The binder, a nanobody, covers a largely loop-built surface of an oomycete peptidyl-prolyl cis-trans isomerase. An arginine-rich loop bearing a tryptophan forms one side, and a patch of nonpolar side chains lies nearby. The structures and all effects on binding described here come from prediction, with no experimental measurement behind them.

Target sequence: MADAAHVKKSERKVPEGWNRVESKSRPGEVYYVNKSTGEKTWKHSEMMSKANGKRKHEGDHKSKHHKEKKAKGSENDTVHVLHLLVKHAESRRPSSWRQETITRSKEVALQRLLGLRDQIVLAGMNKENEHAIRDKFEELAKVESDCSSAKRGGDLGPFGKGKMQQSFEKAAFALAVNELSEPVETESGVHIIFRLK

Starting nanobody: EVQLQASGGGLVQAGGSLRLSCAASRSIFADYDVGWYRQAPGKQRELVASISINGNKNYPDSVKGRFAISRDNAENTVYLQMNSLKPEDTAVYYCNTDDPALTPFWGQGTQVTVSS

A model of the two together, with the target as the first chain:
Amino acid sequence: MADAAHVKKSERKVPEGWNRVESKSRPGEVYYVNKSTGEKTWKHSEMMSKANGKRKHEGDHKSKHHKEKKAKGSENDTVHVLHLLVKHAESRRPSSWRQETITRSKEVALQRLLGLRDQIVLAGMNKENEHAIRDKFEELAKVESDCSSAKRGGDLGPFGKGKMQQSFEKAAFALAVNELSEPVETESGVHIIFRLK
Amino acid sequence: EVQLQASGGGLVQAGGSLRLSCAASRSIFADYDVGWYRQAPGKQRELVASISINGNKNYPDSVKGRFAISRDNAENTVYLQMNSLKPEDTAVYYCNTDDPALTPFWGQGTQVTVSS
Repeated sequence: MADAAHVKKSERKVPEGWNRVESKSRPGEVYYVNKSTGEKTWKHSEMMSKANGKRKHEGDHKSKHHKEKKAKGSENDTVHVLHLLVKHAESRRPSSWRQETITRSKEVALQRLLGLRDQIVLAGMNKENEHAIRDKFEELAKVESDCSSAKRGGDLGPFGKGKMQQSFEKAAFALAVNELSEPVETESGVHIIFRLK
Repeated sequence: EVQLQASGGGLVQAGGSLRLSCAASRSIFADYDVGWYRQAPGKQRELVASISINGNKNYPDSVKGRFAISRDNAENTVYLQMNSLKPEDTAVYYCNTDDPALTPFWGQGTQVTVSS
């Protein structure tokens, strides 16, 4: 039993009482639904923990340990991020509060985003402000982001898996706290992401 | 948890009108851009109207002048008024946002059928 947290990538069995469901909005992804309660989860390990119901490792520290302990491991199933979106003509809605019709190419949108990212990285070199990256990100998002979250500095609030577009979700969950992402493409456009929690 | 639900579809004669509604499970529409989309069998989903938080609206040429999007913050609802309907407007209609945290699934949509 020594295998602490495990990164799952093998084929998984589904215990009685649960169904595997293919996501309609996220092709190629599956989630699991409890037949009797309707509870949903994207994590196979969380489903297995709930299906077994007992024998959980409680009290172990989160270092190298598993998540269903009080679901503190399940806190790894949520993130809280800022994002900044630059749209382009191929975006699914090429319009924003900034510009009624967005005509720039994807390449131009990416260059614009990279320029904004450079400003954020540069601001982070100033050690007088321990929140310099976050503050600059929020500042630029408020004026430059094509997402309505611009009015909140790009703040999307906390969210779990299964709540957003696949490429965005993957990038957001891969970030460490206080990490700034590389550019991410979605149907909406090109993003950078900063993880708050 | 926020879910967006489109409703108000139905069968209508060509030249007629329908008003679709997009409701959220909690008050959000003052703070979020909203788009109406449609998907006919065998076609890709396409945008037919959008409204930004500052009131900017956008329509493709295929519906411009016939469709109008509006927002009623008191009712926490976004509407799509569809006038001068054509058989080509037959599709399932959906509402959604650009906010990644609010739009994990497209949902069921609402069927609009325009007979000639």

Numbering runs sequentially along each chain, without an antibody scheme. At the start, the binder's CDR1 meets target R93, S148, K151 and R152, and CDR2 follows the target loop around W97. CDR3 reaches from target R92 and R93 across to L156, M164 and F168. Each trial is compared with the working design, the best one so far.

S52R, in CDR2, is predicted to weaken binding greatly. The small serine sits against target W97, and with arginine the model cannot place the binder reliably. A long cation probably fits poorly here, so close to target R93. Serine stays.

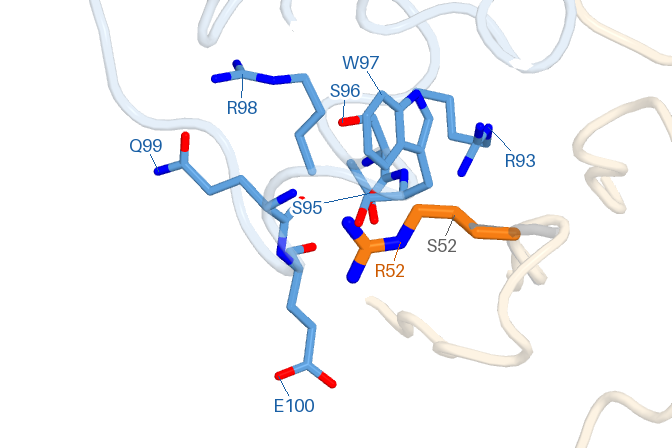
S52R laid onto the earlier pose near target R93 and W97, with the old side chain gray, the new one orange and target residues blue. Dashes in these pictures mark polar contacts in a single prediction; a bond that most other predictions lack is treated as absent in the text.

D99H, in CDR3, ranks better and enters the working design. The aspartate's salt bridge to target R152 is lost, and histidine only grazes target R92 and L156. Meanwhile, binder T103 gains a backbone hydrogen bond with target K163. The benefit may come from how the loop settles, since the histidine's own contacts do not explain it.

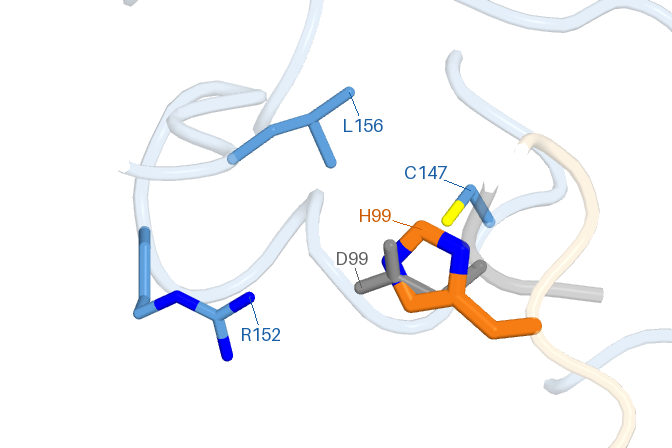
D99H with target C147, R152 and L156.

The calculation strongly disfavors N56Q, in CDR2. Asparagine hydrogen-bonds to the backbone of target S96 and W97 and rests against E100, whereas the glutamine variant finds no dependable placement. One extra methylene may carry the amide past its partners, so asparagine is retained.

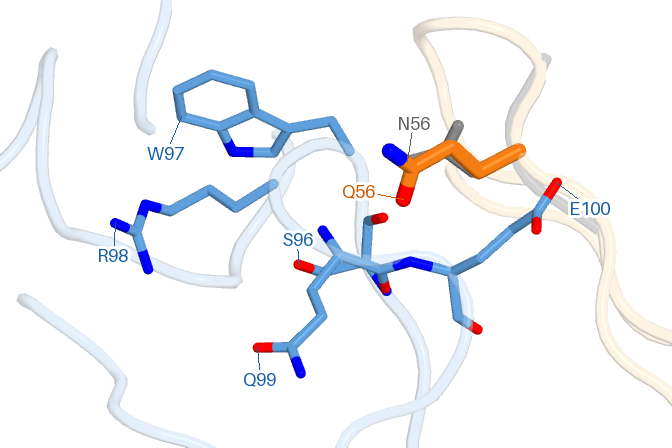
N56Q laid onto the earlier pose beside target S96, W97 and E100.

D33Y, in CDR1, ranks far worse and is dropped. Aspartate lies against target R93 and forms a salt bridge with it. Tyrosine removes the charge and adds a bulky ring, and the modelled complex becomes uncertain. Either change could be responsible.

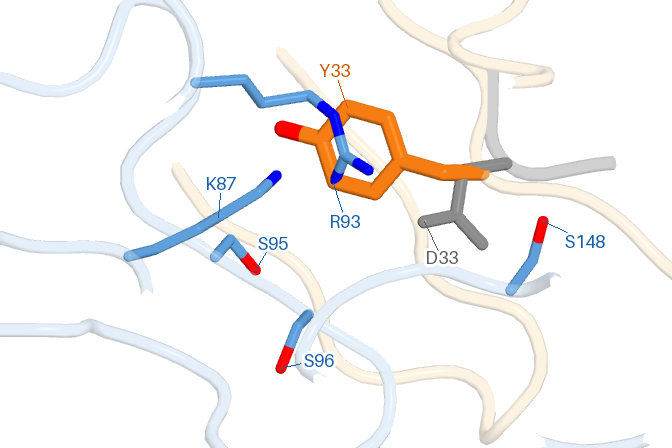
D33Y laid onto the earlier pose near target K87, R93 and S148.

A101V, in CDR3, is predicted to strengthen binding and is carried forward. Valine preserves alanine's backbone hydrogen bond with target Q165 and its contact with F168, and also reaches M164. The branched side chain plausibly covers this nonpolar patch more fully. Binder H99 also gains a hydrogen bond from its backbone to target R92.

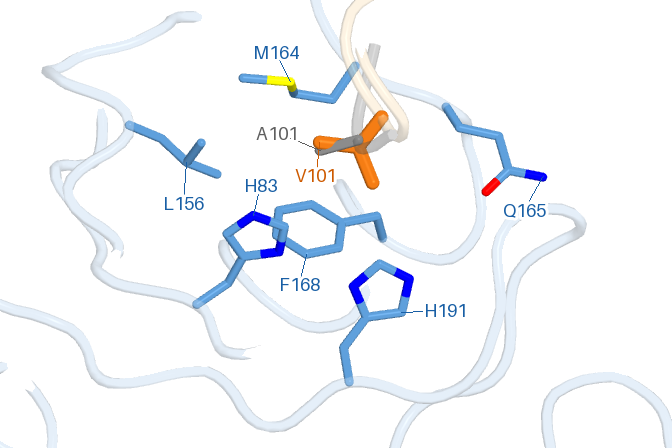
A101V with target M164, Q165 and F168.

The calculation favors N58Y, in CDR2, and the working design takes it up. Asparagine at this stage touches target S95, while tyrosine lies along R93, P94 and S95. A flat ring suits arginine and proline surfaces, which may explain the gain. The backbone of binder A30 also picks up a hydrogen bond to target K151.

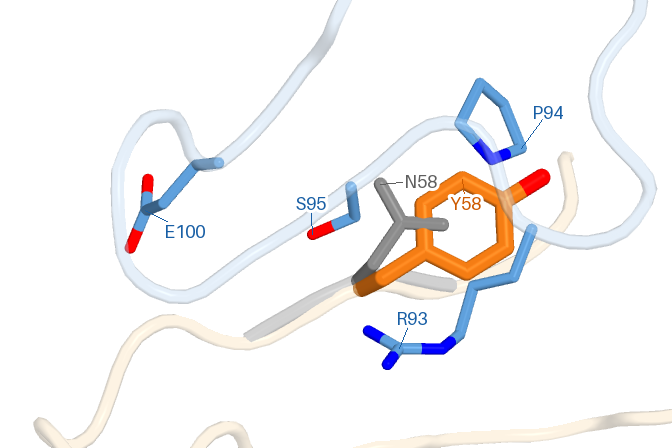
N58Y, with the old binder laid onto the new pose, beside target R93, P94 and S95.

S52F ranks worse, so serine remains. In the working design, serine only brushes target R93, S96 and W97, while phenylalanine presses against S95, S96 and W97. Target S148 also trades a hydrogen bond with the backbone of binder D31 for one with binder D33. Together with S52R, this suggests that large side chains disturb the fit here, even when they add contact.

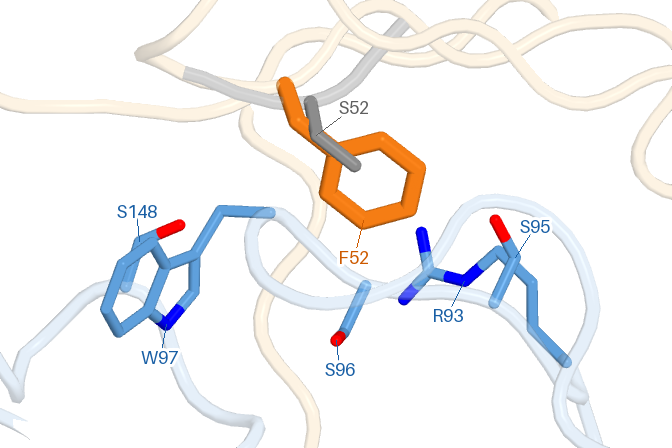
S52F with target S95, S96, W97 and S148.

D98W, in CDR3, is predicted to weaken binding sharply and is set aside. Aspartate forms salt bridges with target R92 and R93. Tryptophan still touches both but cannot balance their charge, and the binder shifts. Binder L47 leaves target R93, and hydrogen bonds are lost from binder A30 to target K151 and from binder N54 to target W97. The acid appears to help hold the whole arrangement in place.

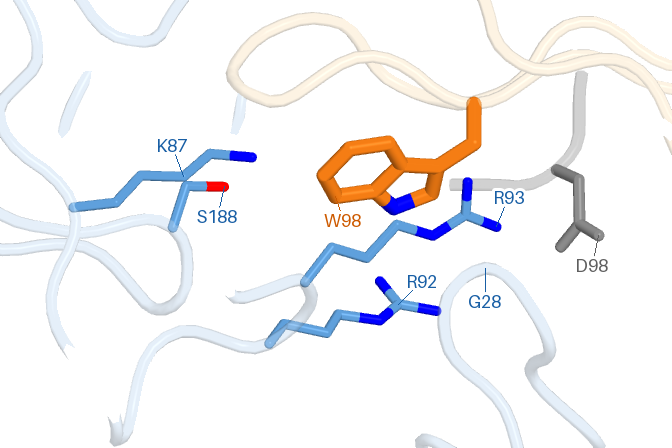
D98W, with the old binder laid onto the new pose, near target R92 and R93.

The pair D33E/N56L is disfavored, and neither substitution is kept. Glutamate maintains the contact and salt bridge with target R93. Leucine touches target Q99, giving up asparagine's contact with E100 and its hydrogen bonds to the S96 and W97 backbone. Those lost bonds are a plausible cause, though a cost from the longer acid cannot be excluded.

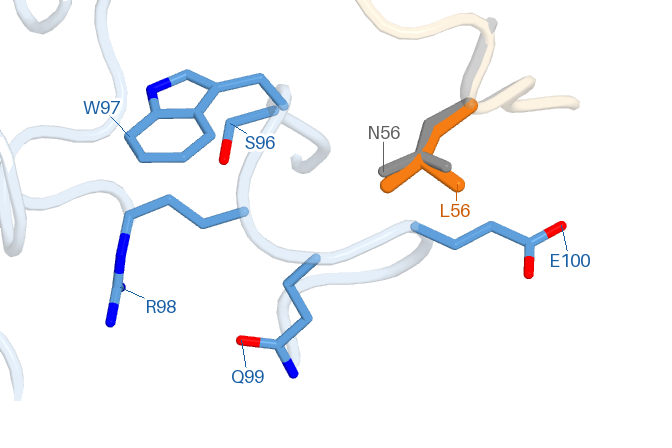
N56L, with the old binder laid onto the new pose, beside target S96, W97 and Q99.

N56Q, now tried on the updated working design, ranks far worse and is discarded. This time glutamine is seen resting against target E100, without asparagine's hydrogen bonds to the S96 and W97 backbone. An amide alone is evidently insufficient, and its reach seems to matter.

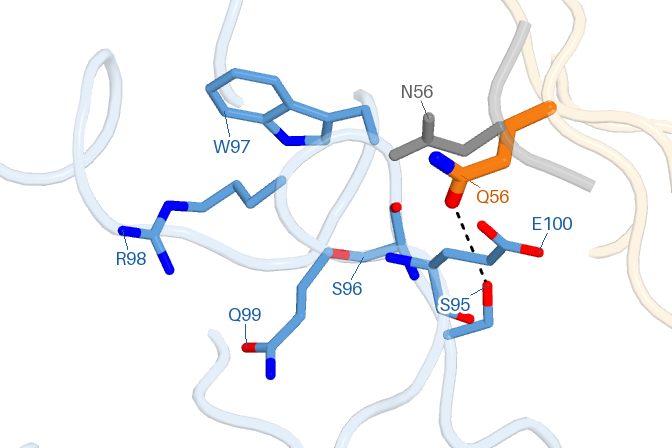
N56Q with target S96, W97 and E100.

T103I, in CDR3, ranks better and joins the working design. Threonine bonds to the backbone of target K163 through both its hydroxyl and its own backbone. Isoleucine keeps the backbone pairing and lies against target K163, M164 and Q165. The added nonpolar contact seems to outweigh the lost hydroxyl bond.

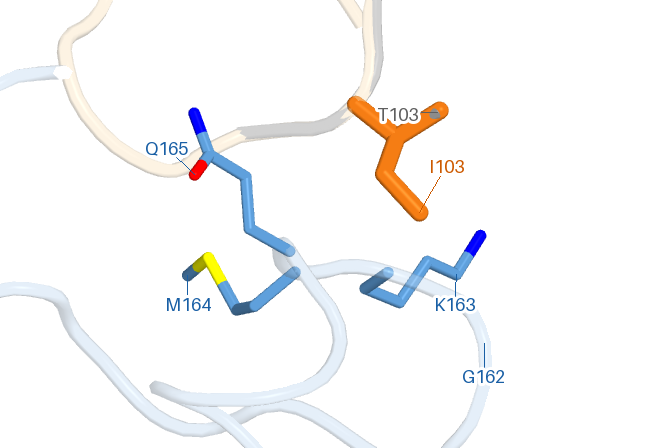
T103I with target K163, M164 and Q165.

S50A/L102R is predicted to strengthen binding, and both substitutions are adopted. In CDR2, alanine stays against target R93 but gives up serine's hydrogen bond to it. In CDR3, arginine keeps leucine's contact with target M164 and adds a hydrogen bond to the L156 backbone. Because they arrive together, neither can be credited alone.

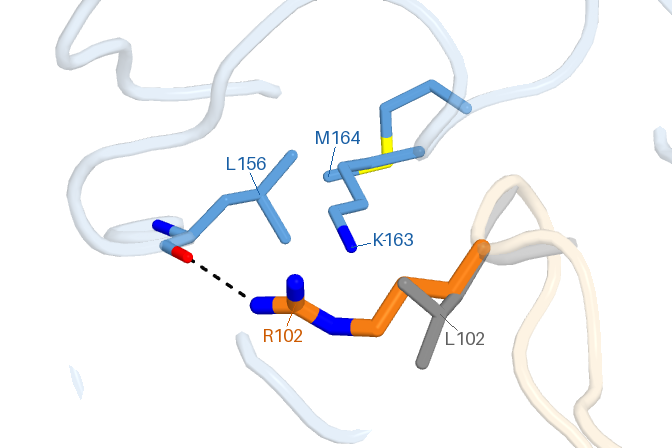
L102R with target L156, K163 and M164.

G55I/Y58F, both in CDR2, is strongly disfavored and goes no further. Glycine skims target E100 and tyrosine lies along R93, P94 and S95, but neither replacement holds a consistent contact. Isoleucine may strain a turn that relies on glycine's flexibility, or the tyrosine hydroxyl may matter. This trial cannot separate the two.

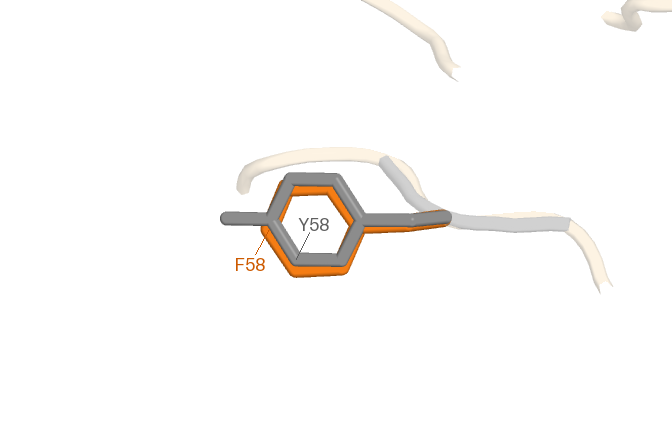
Y58F, with the old binder laid onto the new pose and no target residue close enough to be drawn.

R102N leaves predicted binding about the same, and arginine stays. Asparagine still touches target M164 but lacks the hydrogen bond to the L156 backbone. That bond, and the positive charge, therefore appear to contribute little.

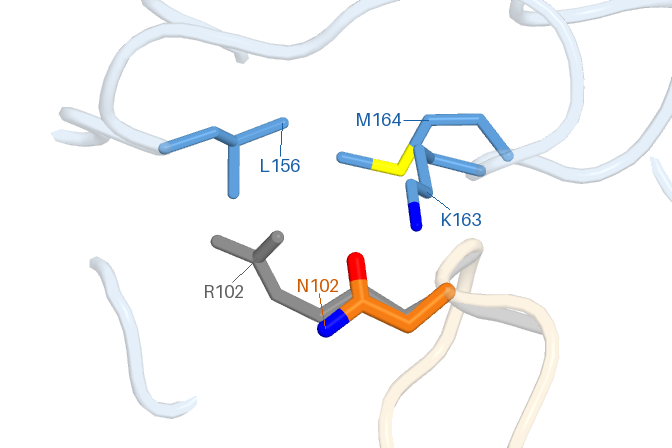
R102N with target L156, K163 and M164.

V101M ranks about level with the working design, which keeps valine. Methionine retains the backbone bond with target Q165 and the contact with F168, and exchanges M164 for H83, L156 and H191. The site seems to accept either nonpolar shape, with no clear reward for the longer reach.

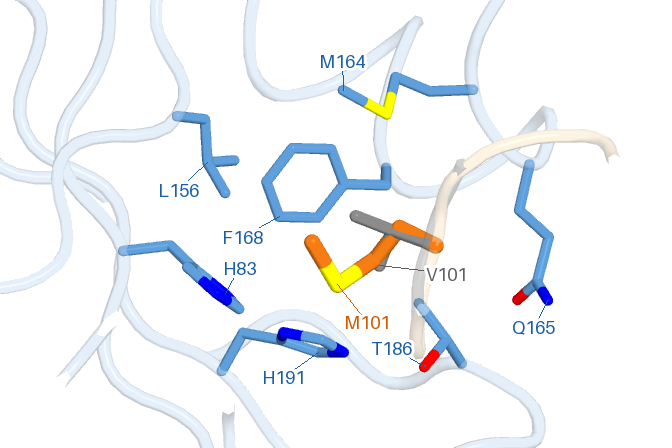
V101M with target H83, L156, M164, F168 and H191.

With D33W, predicted binding is much weaker, so aspartate is retained. Tryptophan touches target R93 and S96 but cannot form the salt bridge. Binder A50, S52 and I53 lose their contacts with target R93, W97 and S148, respectively. New contacts from binder H99 to target R92 and from binder I103 to target Q165 do not compensate. As with tyrosine, a large neutral ring seems ill suited to this position.

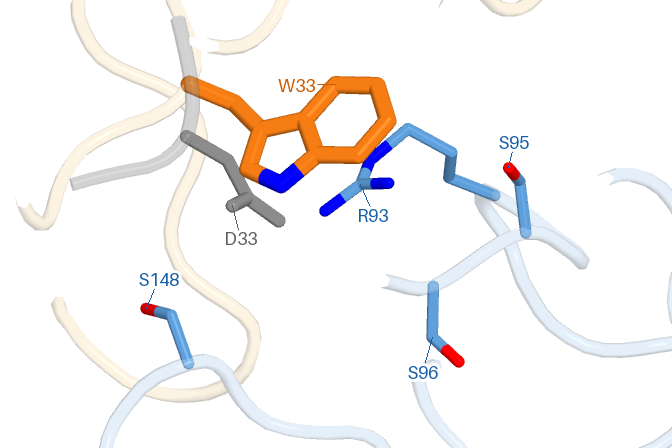
D33W with target R93, S96 and S148.

R102W makes little difference to the ranking and is not adopted. Tryptophan, like asparagine, keeps the contact with target M164 and loses the bond to the L156 backbone. Three very different side chains fare alike, suggesting a tolerant position.

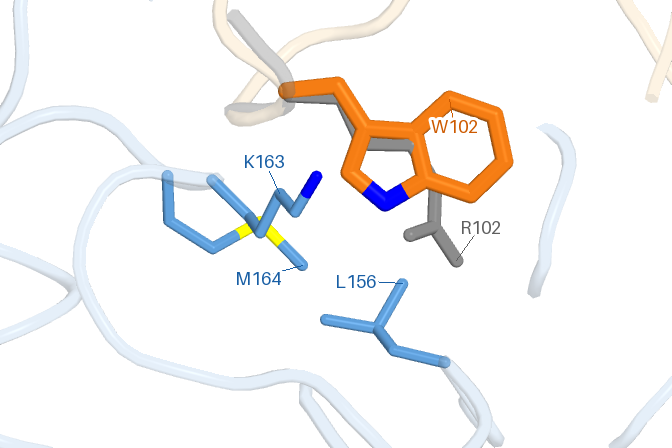
R102W with target L156, K163 and M164.

The best design overall carries S50A/N58Y/D99H/A101V/L102R/T103I. It ranks far better than the start, and its interface is predicted with confidence.

Final nanobody: EVQLQASGGGLVQAGGSLRLSCAASRSIFADYDVGWYRQAPGKQRELVAAISINGNKYYPDSVKGRFAISRDNAENTVYLQMNSLKPEDTAVYYCNTDHPVRIPFWGQGTQVTVSS

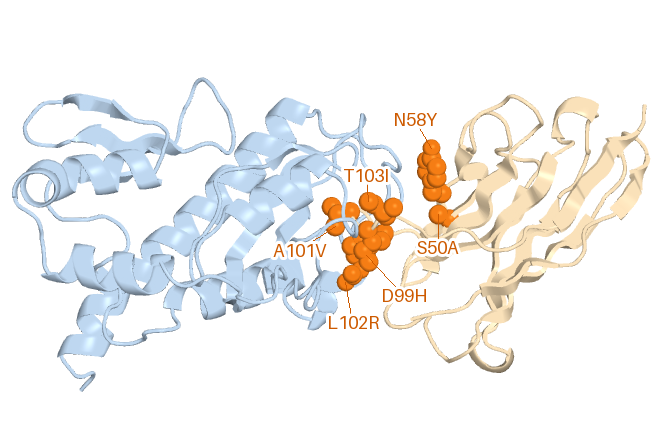
The final complex, with the target pale blue, the binder pale orange and side chains that differ from the start as orange spheres.

Against this target, the predictions favor acids at binder positions 33 and 98, with D33 paired to target R93 and D98 to both R92 and R93. Along the adjoining target loop, they favor a small residue at binder 52 beside W97, asparagine at 56 to bond with the S96 and W97 backbone, and tyrosine at 58 over R93, P94 and S95. In CDR3, they favor valine or methionine at binder 101 against target F168 and isoleucine at 103 against K163 and M164, with the backbone hydrogen bonds to Q165 and K163 intact. Binder 102 tolerates varied side chains, and histidine is preferred at 99 even at the cost of a salt bridge.

The calculation argues against large aromatics in place of the acids at binder 33 and 98, bulky residues at 52, a longer amide at 56, and the combination G55I/Y58F. Added bulk is favored at select positions, where it covers more of the target while leaving the salt bridges to R92 and R93 and the backbone hydrogen bonds in place.